# Mutating an antibody Fv against a DUF424 protein

The most distinctive residue of this site was a tryptophan just before the target's C-terminal leucine. The target was a DUF424 domain-containing protein from unclassified Candidatus Bathyarchaeota. All structures here were modeled, so read every binding effect as a prediction rather than a measurement.

Target sequence: MSIKYSGTQAIVAICDEELLGKTLRDGRIVFHISEEFYGGQLMDVDTALEIAAQYSVVNMVGERVVSRAIELGMVHKAAVIRISGVPHAMILKTWL

Starting Fv: VH: QVQLVQSGAEVKKPGASVKVSCKASGYNLTDYDINWMRQAPGQGLEWMGWIDTKNGKPTYADKFQGRVTFTLDTSISTAYMELSRLRSDDTAVYYCARGLNLYNKKDKAKWGQGTLVTVSS VL: DVVMTQSPLSLPVTLGQPASISCRSSQSLYLFMDVYLLHWYLQKPGQSPQLLIYLASKRDWGVPDRFSGSGSGTDFTLKISRVEAEDVGVYYCMQSLNVPYTFGQGTKLEIK

This is the structural model for those sequences.
Amino acid sequence: MSIKYSGTQAIVAICDEELLGKTLRDGRIVFHISEEFYGGQLMDVDTALEIAAQYSVVNMVGERVVSRAIELGMVHKAAVIRISGVPHAMILKTWL
Amino acid sequence: QVQLVQSGAEVKKPGASVKVSCKASGYNLTDYDINWMRQAPGQGLEWMGWIDTKNGKPTYADKFQGRVTFTLDTSISTAYMELSRLRSDDTAVYYCARGLNLYNKKDKAKWGQGTLVTVSS
Amino acid sequence: DVVMTQSPLSLPVTLGQPASISCRSSQSLYLFMDVYLLHWYLQKPGQSPQLLIYLASKRDWGVPDRFSGSGSGTDFTLKISRVEAEDVGVYYCMQSLNVPYTFGQGTKLEIK
């Protein structure tokens, strides 16, 4: 888990630990799971999601973190995108 | 149905304060933050700030810092904006609004109907 | 503060014709990946603003598909493929990346 900033927005980035640094390729889609963006503290999924629940912008990659977020009602299954079978989800609660 | 219903129009003198209410119905007020905007007659929109409805922590635009206060009464599902030391250039329509939750595809943004505050001597 | 500059400020359009509104920000509105915190609102005469487009390109629920948004970085565009009478009003872009959140000056769309 890491917390990054763009402007005044805090972004929580979480990925399953085995995915860090990997590149997913699915047809024309190329998604690099950057250590710069997703790298940070290693922790269990429930701890990461408990912290993430306090933030408005969360980006998640991996079956464990995304599946657990769905079970907790943080993400709707229909909002999940899969790249090479790996689920990716975003929470954005900022004012729009 | 989701609604934000604001208090009625107000006429104030310079130096007074005004408190605008914004009552939420059709959803749980604490599920979405409340933002406050204003619009002077014939002018564009101006963001005043927002309040985190779970913990009551406000964020104010610097221009209004020290004059504006956002509060909540969650027991009646109502948000409040109070603006003090009013001047004639505070004459505007004041809006409350809630945003989207992007994981809910049927969610939509909602604005209150607006509250005209007129400041005149 | 992030300055949002719209053009044109006045946009007379013939019914059934396309319309295009530009919004430029004084700094990038990039959040992460391909996400930009740029949103478009329509304020119809006598009404509160309503969200049309969020995250530069996504339509809010119930917004007709003749409305589309595009752009990245600092340059964004709202397009209406065929203007209808109900599209009359003032269009605002807004950024929510940096506090204070700021609006463009507005673009008044009228039927000529």

Numbering is sequential along each chain. Binder residues carry VH or VL, and unprefixed residues are the target's. At the start, W95 and L96 lay between VH and VL, CDR-L1 covered the face around I11 and M90, CDR-L3 ran along S6 to Q9, and CDR-H3 reached M74 to H76.

## VH L102→F

VH L102, in CDR-H3, rested against L92. With phenylalanine there, the binder was a comparable predicted hit to the starting design. The ring kept that contact and VH L100 picked up T94, but the extra bulk apparently offered nothing, so the leucine stayed.

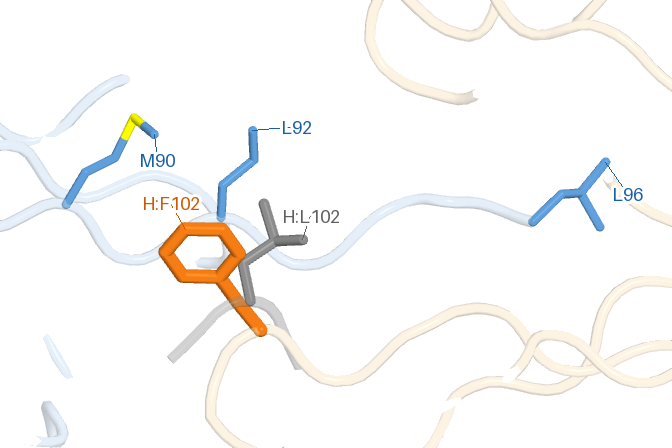
VH L102→F, with the old side chain in gray, the new one in orange, and target M90, L92 and L96 in blue. The close-ups each come from a single predicted structure, whose polar contacts are dashed; the discussion ignores those that don't recur across predictions.

## VH L29→F + VH Y103→L + VH A109→P

In CDR-H3, VH Y103 lay across M74, V75 and H76, and VH A109 grazed L96. VH L29, in CDR-H1, had no lasting contact. This variant was predicted to bind no differently from the start and was set aside. VH L103 only brushed M74, suggesting that the tyrosine's packing was dispensable, unless the other mutations compensated.

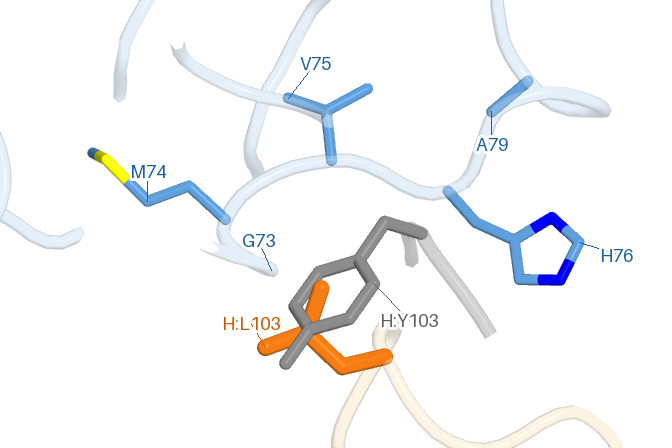
VH Y103→L beside target M74, V75 and H76.

## VH K105→A + VL F32→V + VL M94→I

VL F32, in CDR-L1, sat among I11, F37, V57, N59 and M90. VL M94, in CDR-L3, touched W95, and VH K105, in CDR-H3, skimmed A78. In a word, the prediction was neutral, and nothing was kept.

Valine retained only F37 and M90, while isoleucine stayed on W95. VH W47 gained W95, and VH L100 and VH N101 hydrogen-bonded to the target backbone, possibly offsetting the lost packing.

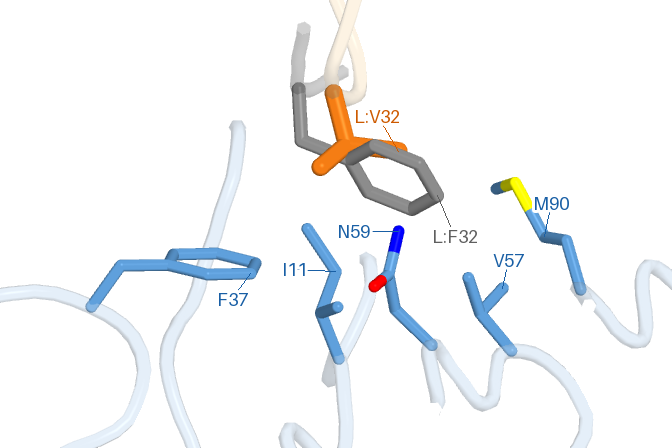
VL F32→V among target I11, F37, V57, N59 and M90.

## VL V99→G

VL V99, in CDR-L3, leaned on T8 and hydrogen-bonded to it through its own backbone. With glycine in place, the binder matched the start in predicted binding and was not adopted. The hydrogen bond survived and VL N98 gained G7, so the backbone probably mattered more here than the side chain.

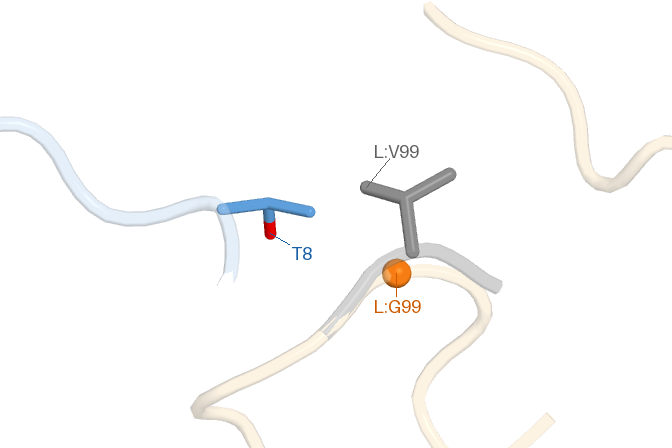
VL V99→G next to target T8.

## VL L97→N

VL L97, also in CDR-L3, lay against S6 and Q9 while its backbone hydrogen-bonded to T8. Predicted affinity after the change to asparagine was reduced, so it was dropped. The complex could not be modeled reliably. My inference is that leucine's nonpolar bulk helped seat the loop for those hydrogen bonds.

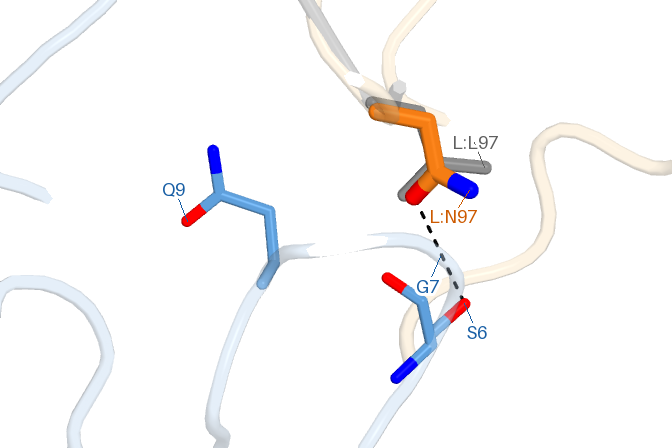
VL L97→N with target S6, G7 and Q9.

## VH A97→V + VH R98→W + VL S96→L

At the base of CDR-H3, VH A97 touched W95 and VH R98 grazed it. The backbone of VL S96, in CDR-L3, hydrogen-bonded to Q9. The triple mutant was a comparable predicted hit to the start, which stayed the best design so far.

The new valine and leucine both met target L96, and the Q9 bond persisted. VH L100 gained a backbone bond with T94, and VH Y103 reached M90. More contacts did not add up to a predicted gain.

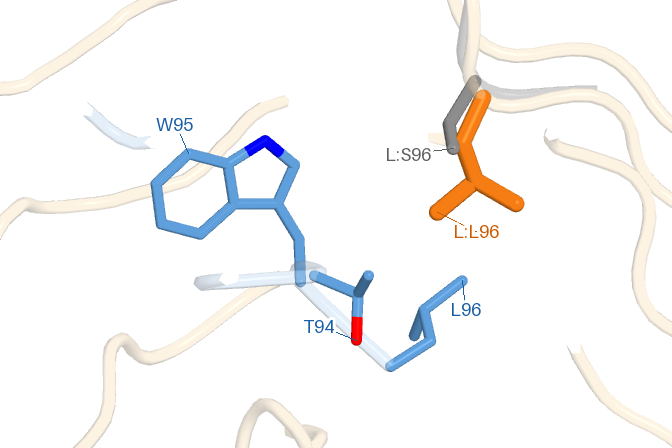
VL S96→L near target T94, W95 and L96.

## VH Y103→H

Here the tyrosine covering M74, V75 and H76 was changed alone. The histidine variant was no different from the start in computed binding and was not retained. It touched V75 and formed a backbone-to-backbone hydrogen bond with H76, perhaps an even trade for the larger ring's packing.

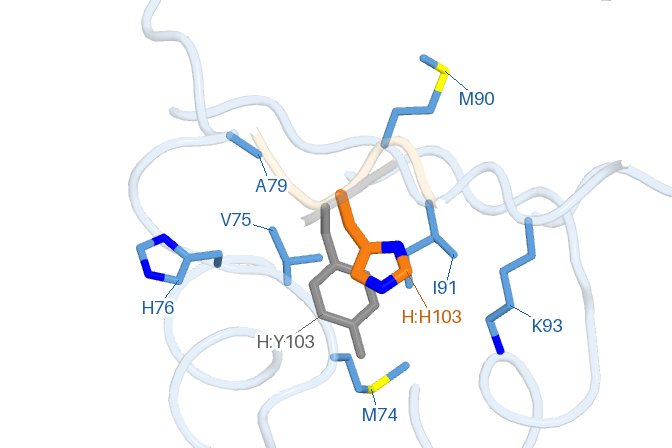
VH Y103→H with target M74, V75, H76 and I91.

## VH A97→L + VL F32→K + VL Y54→F

VH A97 contacted W95, VL F32 occupied the patch around I11, F37 and M90, and framework residue VL Y54 touched L96. My one-word summary of the prediction would be worse, and the set was discarded.

No trustworthy binding arrangement emerged. Burying a lysine charge in a mostly hydrophobic patch is a plausible cause, since valine had been tolerated there, but leucine could also have crowded W95.

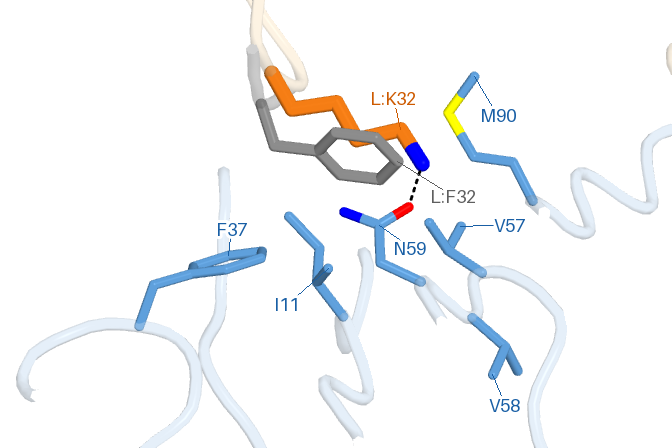
VL F32→K among target I11, F37, V57 and M90.

## VH N101→R + VH L102→T + VL M94→I

In CDR-H3, VH N101 brushed L92 and K93, and VH L102 rested on L92. VL M94 touched W95. With these mutations in place, the binder was predicted to outperform the start and became the best design so far.

Arginine only grazed L92, and threonine lightly touched A79, M90, L92 and L96. Isoleucine kept W95, whose backbone gained a hydrogen bond from VL S96. The target's tail may have settled more snugly, but no single mutation can take the credit.

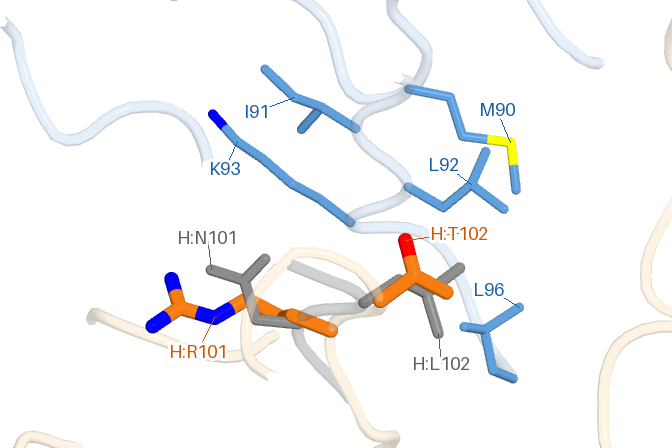
VH N101→R + VH L102→T near target M90, L92, K93 and L96.

## VH R98→Y + VL H39→R + VL L55→M

VH R98 skimmed W95, VL H39 at the end of CDR-L1 contacted L96, and VL L55 in CDR-L2 touched L92 and L96. Predicted affinity was sharply reduced, and the variant was rejected.

Arginine lay against W95 and L96 and hydrogen-bonded to the W95 backbone. Methionine lost L96, and VH K54 came close to the like-charged K93. Charge burial, lost packing and repulsion could each have contributed.

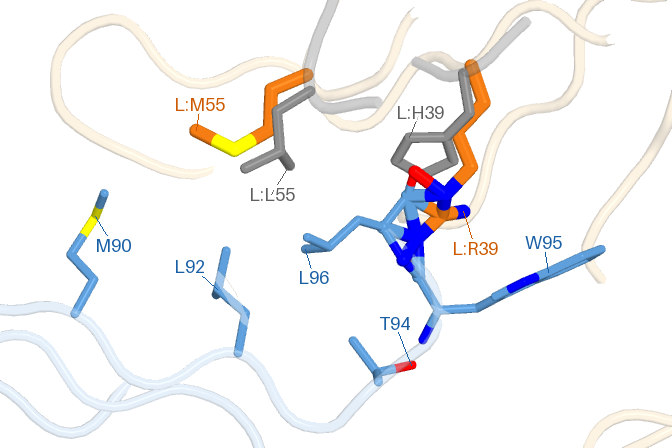
VL H39→R + VL L55→M with target L92, W95 and L96.

## VL H39→R

This variant changed only the histidine that touched L96. The binder with arginine was a far weaker predicted hit than the best design so far and was dropped. It gave no dependable model, but showed that this mutation alone could cause a large predicted loss. A long, charged side chain probably suited the space around the hydrophobic tail poorly.

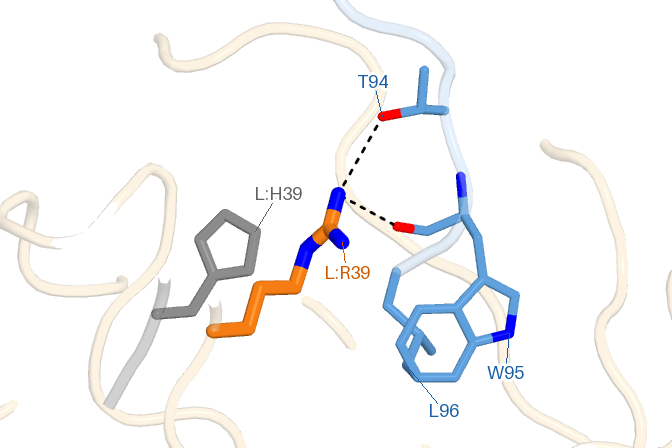
VL H39→R beside target T94, W95 and L96.

## VL Y30→F + VL L31→G + VL L55→I

In CDR-L1, the VL Y30 backbone hydrogen-bonded to S6, and VL L31 sat on Q9 and I11. VL L55 touched L92 and L96. This variant was predicted to be a much weaker binder than the best design so far and went no further.

Its placement on the target was uncertain. I suspect the glycine, which removes packing and loosens a loop, though it was never tested alone.

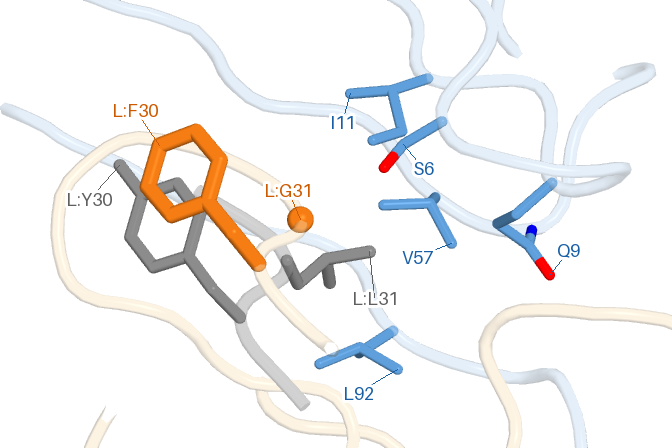
VL Y30→F + VL L31→G with target S6, Q9 and I11.

## VL M33→D

VL M33, in CDR-L1, leaned on target F31. In a word, the prediction for aspartate was better, and it was carried forward.

Aspartate only grazed F31 and N59. Around the tail, VH N35 and VH M37 gained L96, VH L100 moved from L96 to W95, and VH N35 and VH W111 lost W95. A short polar group may suit the neighborhood of N59, but these contacts do not clearly explain the result.

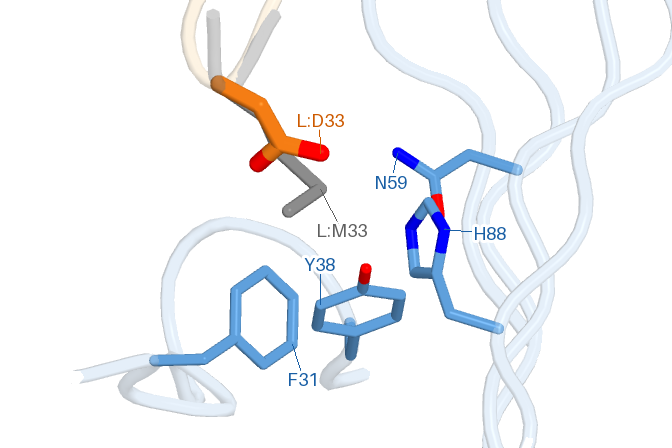
VL M33→D near target F31, Y38, N59 and H88.

## VL L31→W

VL L31 still rested on Q9 and I11. With tryptophan in place, the binder was predicted to fall far short of the best design so far, so leucine stayed. There was no reliable complex to inspect. Together with the glycine-containing variant, this suggests a space sized for a medium side chain.

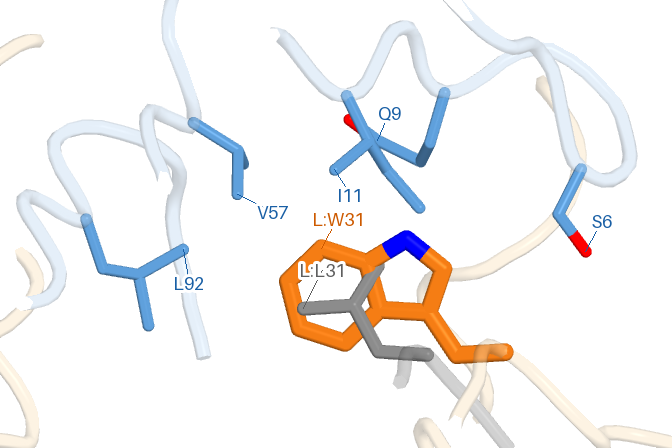
VL L31→W with target Q9, I11 and V57.

## VH G99→W + VH L100→W + VH Y103→S

In CDR-H3, VH G99 skimmed W95 and L96, VH L100 held W95 by packing and a backbone hydrogen bond, and VH Y103 touched M74 and V75. Computed affinity was greatly reduced, and none of these mutations was kept.

VH W99 contacted T94 through L96, VH W100 made a backbone bond with L96, and serine hydrogen-bonded to M74 and H76. However, VH N35 and VH M37 lost L96, and VL H39 lost W95. The two large rings may have displaced the tail.

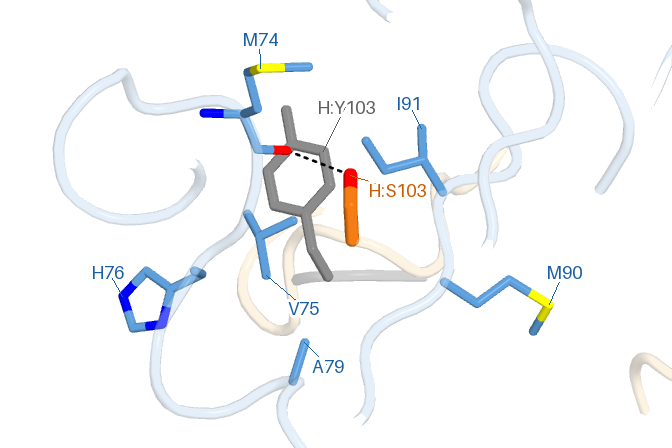
VH Y103→S beside target M74, V75, H76 and I91.

## VH G99→S

The same glycine, in light contact with W95 and L96, was now changed alone. The binder with serine was a stronger predicted hit and became the best design so far.

Serine settled against W95, although VH Y103 lost M74 and VL Y101 lost a hydrogen bond to the T94 backbone. A small side chain probably filled a gap or steadied the loop without crowding the tail.

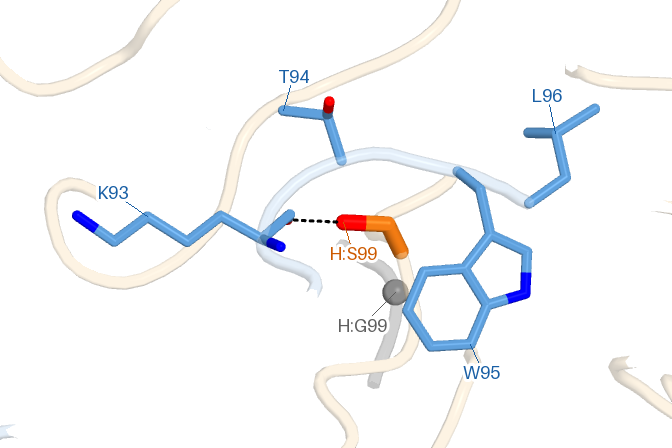
VH G99→S with target K93, T94, W95 and L96.

## VH K108→E

VH K108, in CDR-H3, had no persistent target contact. The glutamate variant was predicted to be a far weaker binder than the best design so far and was discarded. Glutamate made no lasting contact either, and VH K105 lost A78. That hardly explains so large an effect, though the charge reversal might have reshaped the loop.

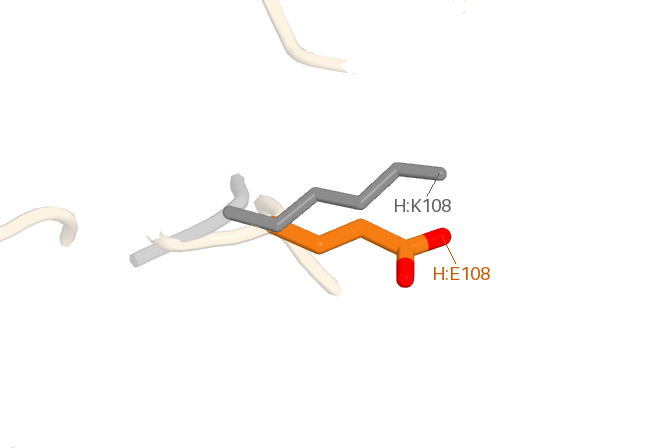
VH K108→E, with no target residue close enough to be drawn.

## The final design and what this target wants

The overall best design carried VH G99→S + VH N101→R + VH L102→T + VL M33→D + VL M94→I. It was predicted to bind far better than the start, with moderate confidence in the modeled interface.

Final Fv: VH: QVQLVQSGAEVKKPGASVKVSCKASGYNLTDYDINWMRQAPGQGLEWMGWIDTKNGKPTYADKFQGRVTFTLDTSISTAYMELSRLRSDDTAVYYCARSLRTYNKKDKAKWGQGTLVTVSS VL: DVVMTQSPLSLPVTLGQPASISCRSSQSLYLFDDVYLLHWYLQKPGQSPQLLIYLASKRDWGVPDRFSGSGSGTDFTLKISRVEAEDVGVYYCIQSLNVPYTFGQGTKLEIK

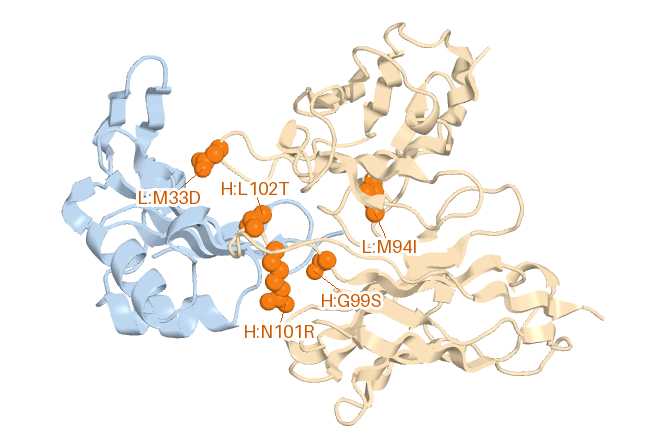
The final complex, with the target in pale blue, the binder in pale orange and the changed side chains as orange spheres.

The predictions favored a close, uncrowded fit around the target's tail, with small residues at VH S99 and VL S96 against W95, and VL Y41 hydrogen-bonded to the L96 backbone. They also favored leucines at VL 31 and VL 97, backbone hydrogen bonds to S6, T8 and Q9, and probably a hydrophobic residue at VL 32 against F37 and M90.

Short polar residues fitted where they had partners. In the final model, VL D33 hydrogen-bonded to N59 and VH T102 to the L92 backbone, although the threonine was never tested alone. VH 103 and VL 99 were more forgiving.

The predictions argued against arginine at VL 39, tryptophan at VL 31, asparagine at VL 97 and glutamate at VH 108. Less certainly, because they came in combinations, they disfavored glycine at VL 31, lysine at VL 32 and paired tryptophans at VH 99 and VH 100.